The surface this antibody covered was a mostly helical patch with a stretch of loop at its edge, where aromatic, aliphatic and charged side chains lay side by side. It belonged to the iron-only hydrogenase system regulator from Eubacteriales.

Here is the target sequence: MENRMAILGIFIHDIEQSEQVNALLHTYGQYIIGRLGIPHRDREVSVICVVLDAPNDIISALAGKLGRLPGVQAKAQYGK

And here is the starting antibody Fv: VH: QVQLQESGPGLVKPSETLSLTCTVSGFSSKRYSIHWVRQAPGKGLEWLGVIYNNGRIHYNTPFTSRLTISVDTSKNQFSLKLSSVTAADTAVYYCARSGTSYLDHWGQGTLVTVSS VL: EIVLTQSPDFQSVTPKEKVTITCRASQSVLKSLHWYQQKPDQSPKLLIKHASTLESGIPSRFSGSGSGTDFTLTINSLEAEDAATYYCQQGVVDVHTFGQGTKLEIK

Predicted complex (target, then binder):
């Protein structure tokens, strides 16, 4: 399956989930070509943006695994 | 403590629908997915599908037209229906749970025989 | 679809020998490759998760290695109770797959 480019936006509202989020990102690290993390302590949320270059099944699986964590939102925006 | 129990009829006639239930206890279904796996006599394990804690479902490709997986959260019960069965669908059927990618607890399995 | 191919399909082994089973994936599964043991008339039992992490309660004679496409399960100093069928499984994508299995018997 051919690789696609995507931006994956991750909002962590439950700080206790940060370990699981980072573990997932580490597991899929071969497909992550860029990452930006921004703590926003005023709103008690952490934001991570990752740029992925991966098969569609990989992008979908990572986004799903992240979004199923309590207090974590994850959305992928695909490029062509 | 963690328990998964499959139940259903042992015998199903060809062309009919196989219907199974997995009853779970000892863990929060909000953190785990339920997978269905079968094993024909003397054969290997065949992954059928998953229902995730957020309700999303994925099926193994050969089964997309015949397989339905669902959940009744009020009863902690997961259901599998396989339509238009043939003798090739004779197998032990398992349900198993997963947190991320591996199946750490399995039910005991239930044999379903497809025969006239 | 990610195909997992195990080798060998069958092996007859002597107690105390070292046994090696391989699993090859048709495309990278990263470290999302897991090993199960199934004894006759029993459900599968998780042995190793994430290629190399031993599940709690599993004897230390079991170990796993690999990443990407090539993986190995090793049993150091085989015991009679290890006679079983062993499966690898990938969970890197939502549609999981199992290897075809490797049956170990005691000579």
């Amino acid at each position: 399956m051919e690789n696609r480019m995507a931006i994956l936006g991750i909002f962590i509202h439950d700080i206790e989930q940060s370990e699981q989020v980072n573990a997932l990102l580490h597991t899929y690290g071969q497909y992550i070509i860029g990452r930006l993390g921004i703590p926003h302590r005023d709103r008690e949320v952490s934001v991570i943006c990752v740029v992925l270059d991966a098969p569609n099944d990989i992008i979908s699986a990572l986004a799903g695994k992240l979004g199923r964590l309590p207090g974590v939102q994850a959305k992928a925006q695909y490029g062509k | 403590q963690v328990q998964l129990q499959e139940s259903g009829p042992g015998l199903v006639k060809p062309s009919e629908t196989l219907s199974l239930t997995c009853t779970v206890s000892g863990f929060s279904s909000k953190r785990y997915s339920i997978h269905w796996v079968r094993q024909a006599p003397g054969k290997g394990l065949e992954w059928l599908g998953v229902i995730y804690n957020n309700g999303r479902i994925h099926y193994n490709t050969p089964f997309t037209s015949r397989l339905t997986i669902s959940v009744d959260t009020s009863k902690n019960q997961f259901s599998l229906k396989l339509s238009s069965v043939t003798a090739a669908d004779t197998a032990v059927y398992y349900c198993a749970r997963s947190g991320t990618s591996y199946l750490d607890h399995w039910g005991q399995g239930t044999l379903v025989t497809v025969s006239s | 679809e990610i195909v997992l191919t195990q080798s060998p399909d069958f092996q007859s082994v002597t107690p105390k020998e070292k046994v090696t089973i391989t699993c090859r994936a048709s495309q990278s599964v990263l470290k999302s490759l897991h090993w199960y043991q199934q004894k006759p008339d029993q459900s599968p039992k998780l042995l190793i998760k994430h290629a190399s992490t031993l599940e709690s309660g599993i004897p230390s004679r079991f170990s796993g290695s690999g990443s990407g496409t090539d993986f190995t399960l090793t049993i150091n100093s085989l015991e009679a109770e290890d006679a079983a069928t062993y499966y690898c499984q990938q969970g890197v994508v939502d549609v999981h797959t199992f290897g075809q299995g490797t049956k170990l018997e005691i000579k």

I'll number residues sequentially along each chain, without an antibody numbering scheme. Every structure and every effect on binding was computed, and none was tested at the bench. Each candidate was built on the best design so far, which I'll call the baseline.

Let's begin in CDR-H2 with heavy N53Y. The asparagine lay against target Arg68 and hydrogen-bonded to its backbone. Carrying tyrosine, the antibody was predicted to bind more weakly than the baseline. No reliable pose emerged, so I can only suspect that the backbone bond was missed.

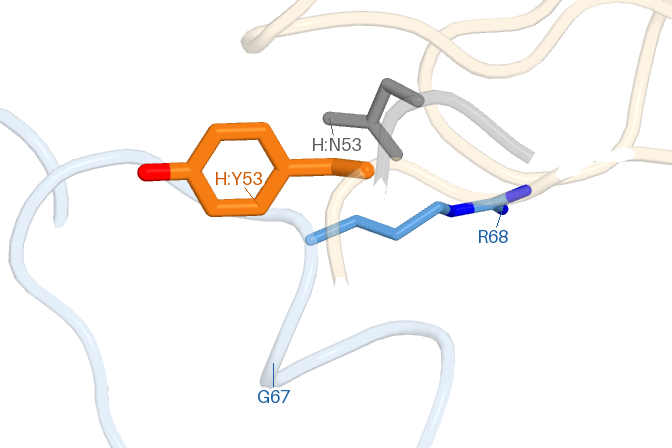
Heavy N53Y near target Gly67 and Arg68, with the old side chain gray, the new one orange and the target blue. Dashes in these pictures mark polar contacts in a single prediction; the discussion ignores those that don't recur across predictions.

Heavy N53F replaced the same partner of target Arg68. Modeling suggested that the binder lost a great deal of affinity. Again its placement was uncertain. Both rings were perhaps too bulky for a spot where a small amide had reached the backbone.

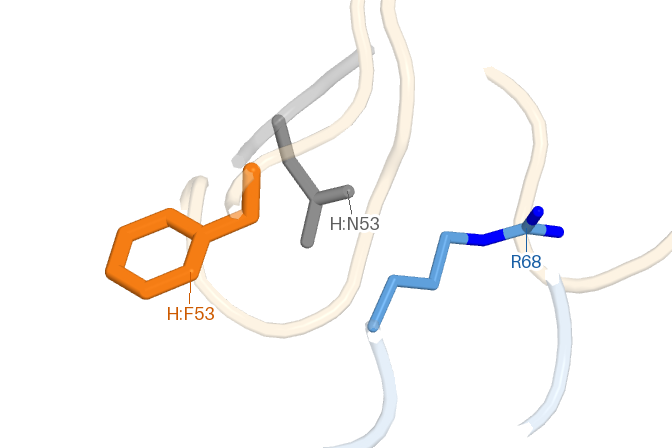
Heavy N53F beside target Arg68.

Over in CDR-L3, light V93L lengthened a valine that rested on target Asp57 and Ile58. It was worth a look, because it severely impaired predicted binding. The model gave no trustworthy arrangement, though leucine may have needed more room than the helix offered.

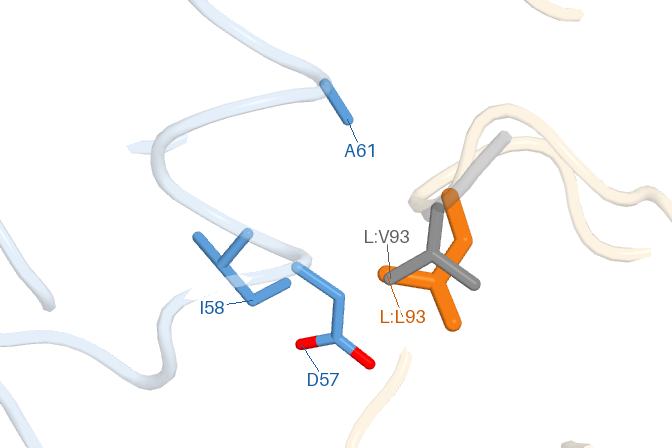
Light V93L with target Asp57, Ile58 and Ala61.

Heavy T100R changed a CDR-H3 threonine whose backbone hydrogen-bonded to target Lys65. In terms of computed binding, this was a step backward. The complex was too uncertain for contacts to tell us why.

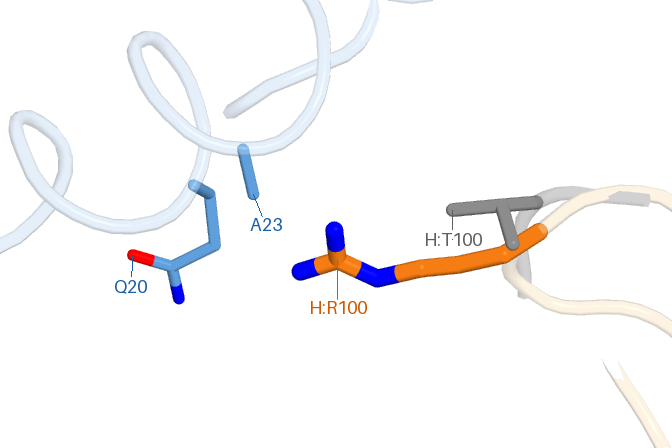
Heavy T100R laid onto the earlier design's pose, with target Gln20 and Ala23.

Heavy Y52E put an acid in place of a CDR-H2 tyrosine that leaned on target Arg68. The direction of predicted binding was upward. Glutamate still touched the arginine and added a salt bridge, the likely source of the gain, although light Val93 lost contact with target Ile58. This candidate became the baseline.

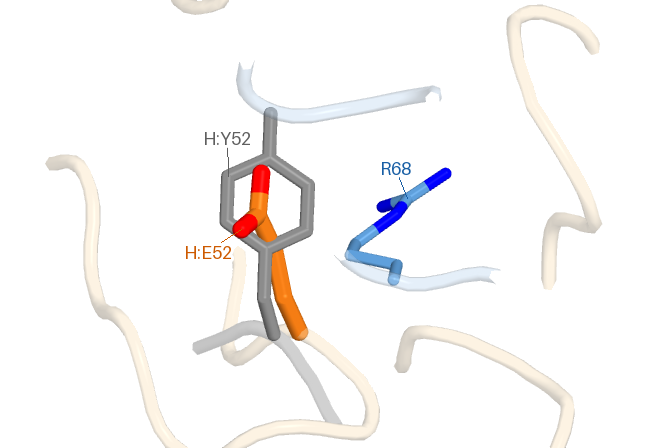
Heavy Y52E beside target Arg68.

Light D94E extended a CDR-L3 aspartate that sat against target Ala61. With this replacement, the antibody was expected to bind about as well as the baseline. Glutamate touched the same alanine, and light Val93 regained target Ile58. The extra methylene apparently offered little, and the aspartate stayed.

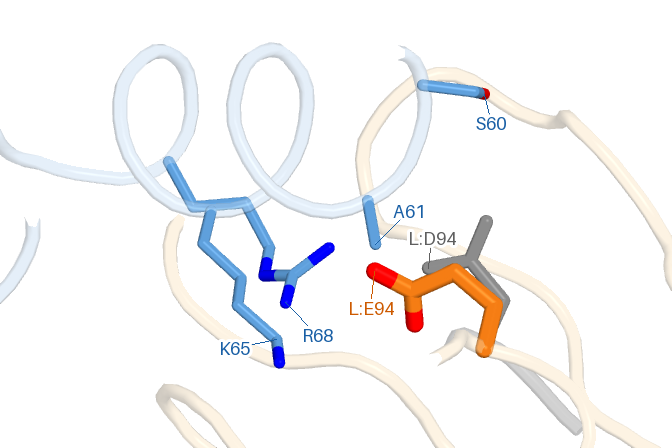
Light D94E with target Ser60, Ala61, Lys65 and Arg68.

Then came light S32E/G91S. Ser32, in CDR-L1, had no consistent partner on the target, while Gly91, in CDR-L3, hydrogen-bonded through its backbone to target Lys65. Modeling suggested that the binder gained affinity. Light Glu32 now met target Thr27 and formed a salt bridge with Lys65, light Ser91 kept the backbone bond, and heavy Thr100 settled against that lysine too. Charge pairing was a plausible cause, but the two replacements arrived together, so I can't divide the credit. Both entered the baseline.

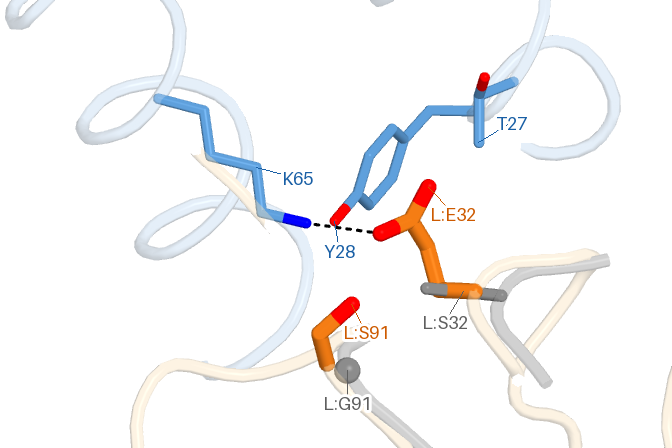
Light S32E/G91S with target Thr27, Tyr28 and Lys65.

Heavy N53Q/light L30Y altered both chains. The asparagine held the backbone of target Arg68, and the CDR-L1 leucine lay across target Tyr28, Gln30 and Tyr31. The pair deserved a look for its sharp drop in predicted binding. With no dependable pose, the longer amide, the larger ring or both could have been responsible.

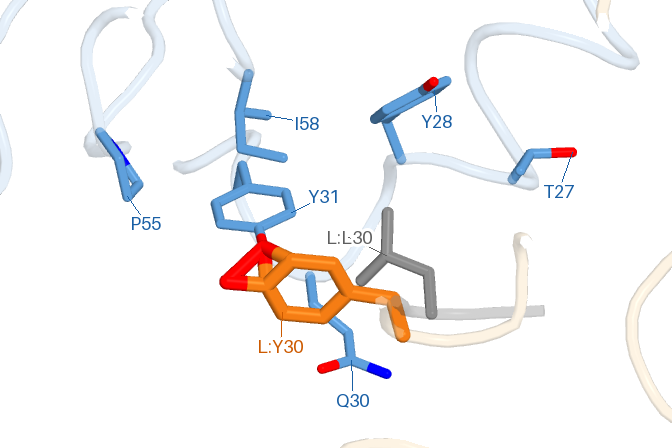
Light L30Y with target Thr27, Tyr28, Gln30, Tyr31, Pro55 and Ile58.

Heavy E52Y put tyrosine back where glutamate had been touching target Arg68 and pairing with its charge. For modeled binding, this was an improvement, and it became the baseline. Tyrosine lay against the arginine, but the salt bridge was gone, as was a hydrogen bond from heavy Ser33 to Arg68. Those contacts did not explain the gain. Notice that the preference had reversed since the light chain changed, which suggested that the better residue here depended on the rest of the interface.

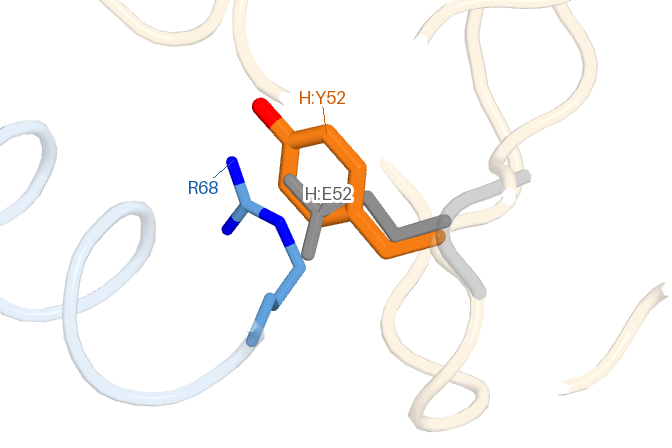
Heavy E52Y beside target Arg68.

Light L30T shortened the leucine, which by now spanned target Thr27, Tyr28, Gln30 and Tyr31. In short, predicted binding stayed about level. Threonine touched only Thr27, and heavy Thr100 stopped pressing on target Lys65, but light Ser28 gained a hydrogen bond to target Gln30, perhaps compensating. The baseline kept its leucine.

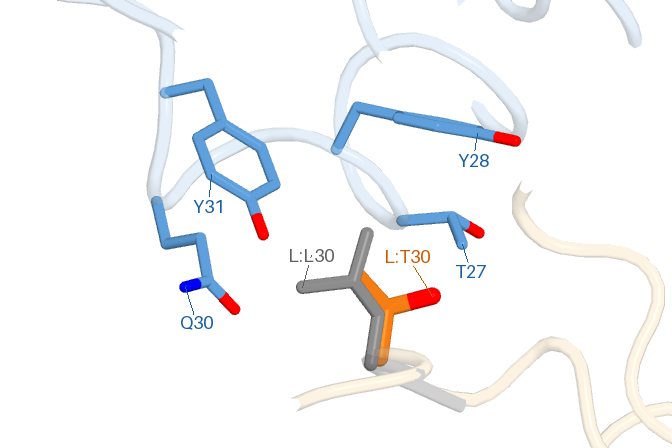
Light L30T with target Thr27, Tyr28, Gln30 and Tyr31.

Heavy R31Y took us to CDR-H1, where arginine rested on Pro70 in the target's loop. Carrying tyrosine, the binder was probably no different in computed affinity, and the replacement was not kept. The ring also rested on Pro70, so that contact seemed not to require a charge.

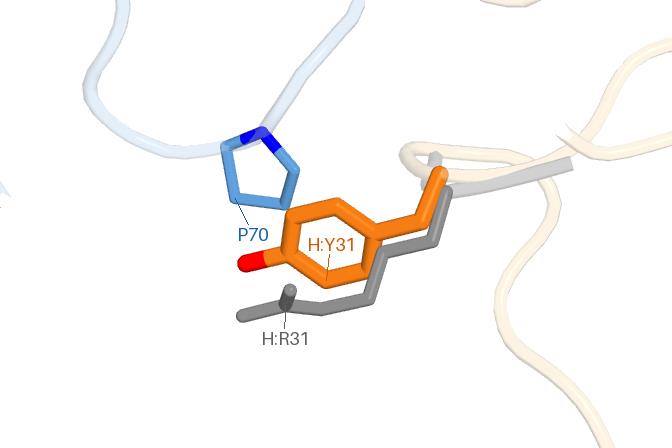
Heavy R31Y beside target Pro70.

Heavy R31H/Y52V changed the residues touching target Pro70 and Arg68, respectively. The modeling pointed to a loss of affinity. Histidine only grazed the proline. Valine still reached Arg68, but heavy Asn53 lost its bond to that residue's backbone, and heavy Asn54 lost contact with it. A looser hold on this region was a reasonable explanation, though neither replacement was tried alone.

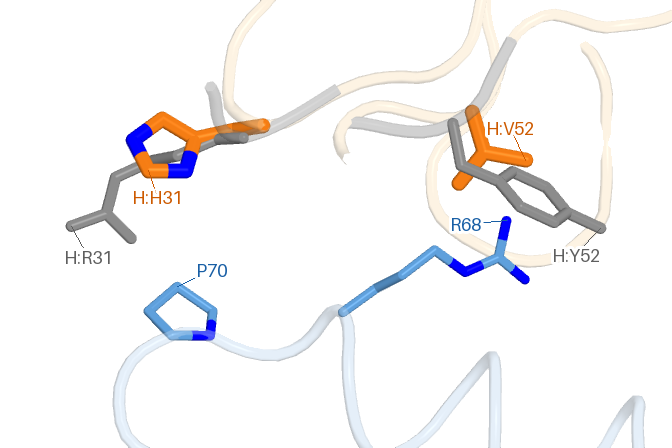
Heavy R31H/Y52V with target Arg68 and Pro70.

Heavy R31L/light L30M exchanged the arginine on target Pro70 and the leucine on the helix around target Tyr28. What made it worth noting was that predicted binding suffered. Heavy Leu31 kept the proline contact, while light Met30 held target Tyr28, Gln30 and Tyr31 but missed Thr27. That loss may have mattered, but either replacement could have contributed.

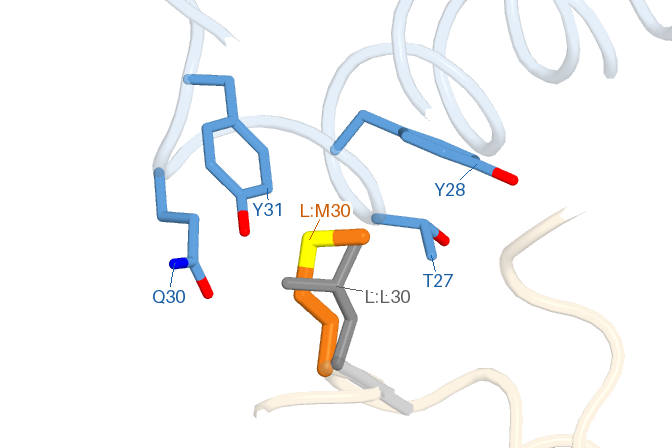
Light L30M with target Thr27, Tyr28, Gln30 and Tyr31.

Heavy R31K swapped the arginine on target Pro70 for another basic residue. In terms of expected binding, it was neither a gain nor a loss, and arginine stayed. Lysine touched the proline as well, presumably offering a similar run of methylenes.

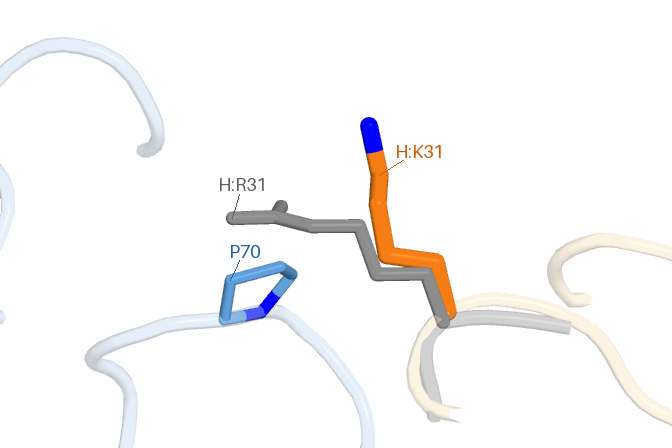
Heavy R31K beside target Pro70.

Light V93L was then tried on the current baseline, where valine again contacted target Asp57 and Ile58. The direction for computed binding was downward. Leucine kept both contacts, but neighboring light Val92 lost its contact with Ile58. I'd infer that the larger side chain disturbed the loop's fit, which would also suit its earlier result.

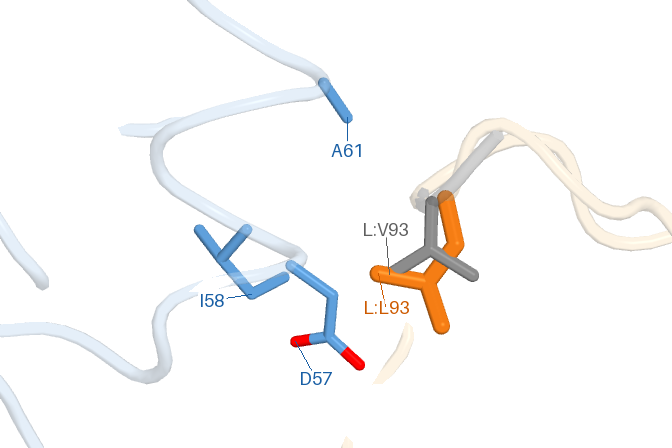
Light V93L with target Asp57, Ile58 and Ala61.

Light E32W replaced the glutamate that touched target Thr27 and formed a salt bridge with Lys65. With tryptophan, the antibody was predicted to be a weaker binder than the baseline. The ring spread over target Leu24, Thr27, Tyr28 and Lys65, but the salt bridge vanished and heavy Thr100 no longer pressed on the lysine. Broader contact apparently could not make up for those losses.

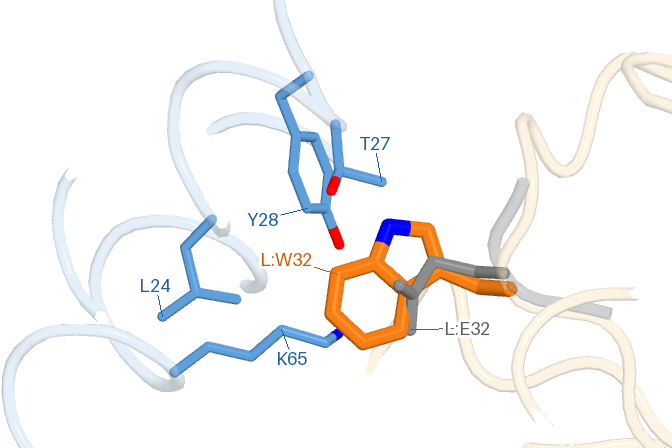
Light E32W with target Leu24, Thr27, Tyr28 and Lys65.

Light L30F put a ring in place of the leucine lying across target Thr27, Tyr28, Gln30 and Tyr31. Modeling suggested a large loss of affinity. Phenylalanine kept all but Thr27, while heavy Thr100 lost its packing against target Lys65 and light Val92 came away from Ile58. A rigid, bulky group here may have displaced the nearby loops, consistent with the earlier candidate that carried tyrosine at this position.

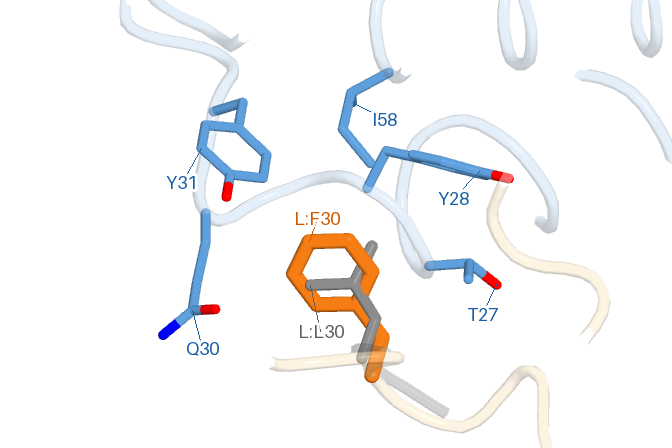
Light L30F with target Thr27, Tyr28, Gln30, Tyr31 and Ile58.

The best design overall was therefore the baseline reached with heavy E52Y. Because heavy position 52 had returned to tyrosine, it differed from the start only by light S32E/G91S, and it was predicted to bind far better, with a confidently modeled interface.

Here is its sequence: VH: QVQLQESGPGLVKPSETLSLTCTVSGFSSKRYSIHWVRQAPGKGLEWLGVIYNNGRIHYNTPFTSRLTISVDTSKNQFSLKLSSVTAADTAVYYCARSGTSYLDHWGQGTLVTVSS VL: EIVLTQSPDFQSVTPKEKVTITCRASQSVLKELHWYQQKPDQSPKLLIKHASTLESGIPSRFSGSGSGTDFTLTINSLEAEDAATYYCQQSVVDVHTFGQGTKLEIK

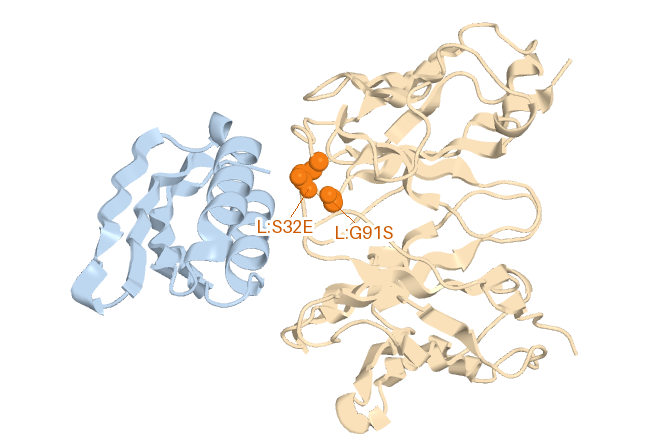
The whole final complex, with the target pale blue, the binder pale orange and the side chains of light S32E/G91S as orange spheres.

So what did this target want? Around target Lys65, the predictions favored glutamate at light 32 together with serine at light 91, with heavy Thr100 alongside. At target Arg68 they favored the small amide of heavy Asn53, supported by Asn54 and, once that light-chain pair was present, by tyrosine at heavy 52. Across target Tyr28 and Ile58 they favored modest aliphatic side chains, namely light Leu30, Val92 and Val93, with threonine tolerated at light 30. There was latitude at light 94, which took either acid against target Ala61, and at heavy 31, which took arginine, lysine or tyrosine against target Pro70.

What the predictions discouraged was mostly added bulk: rings at heavy 53 or light 30, tryptophan at light 32, leucine at light 93 and arginine at heavy 100.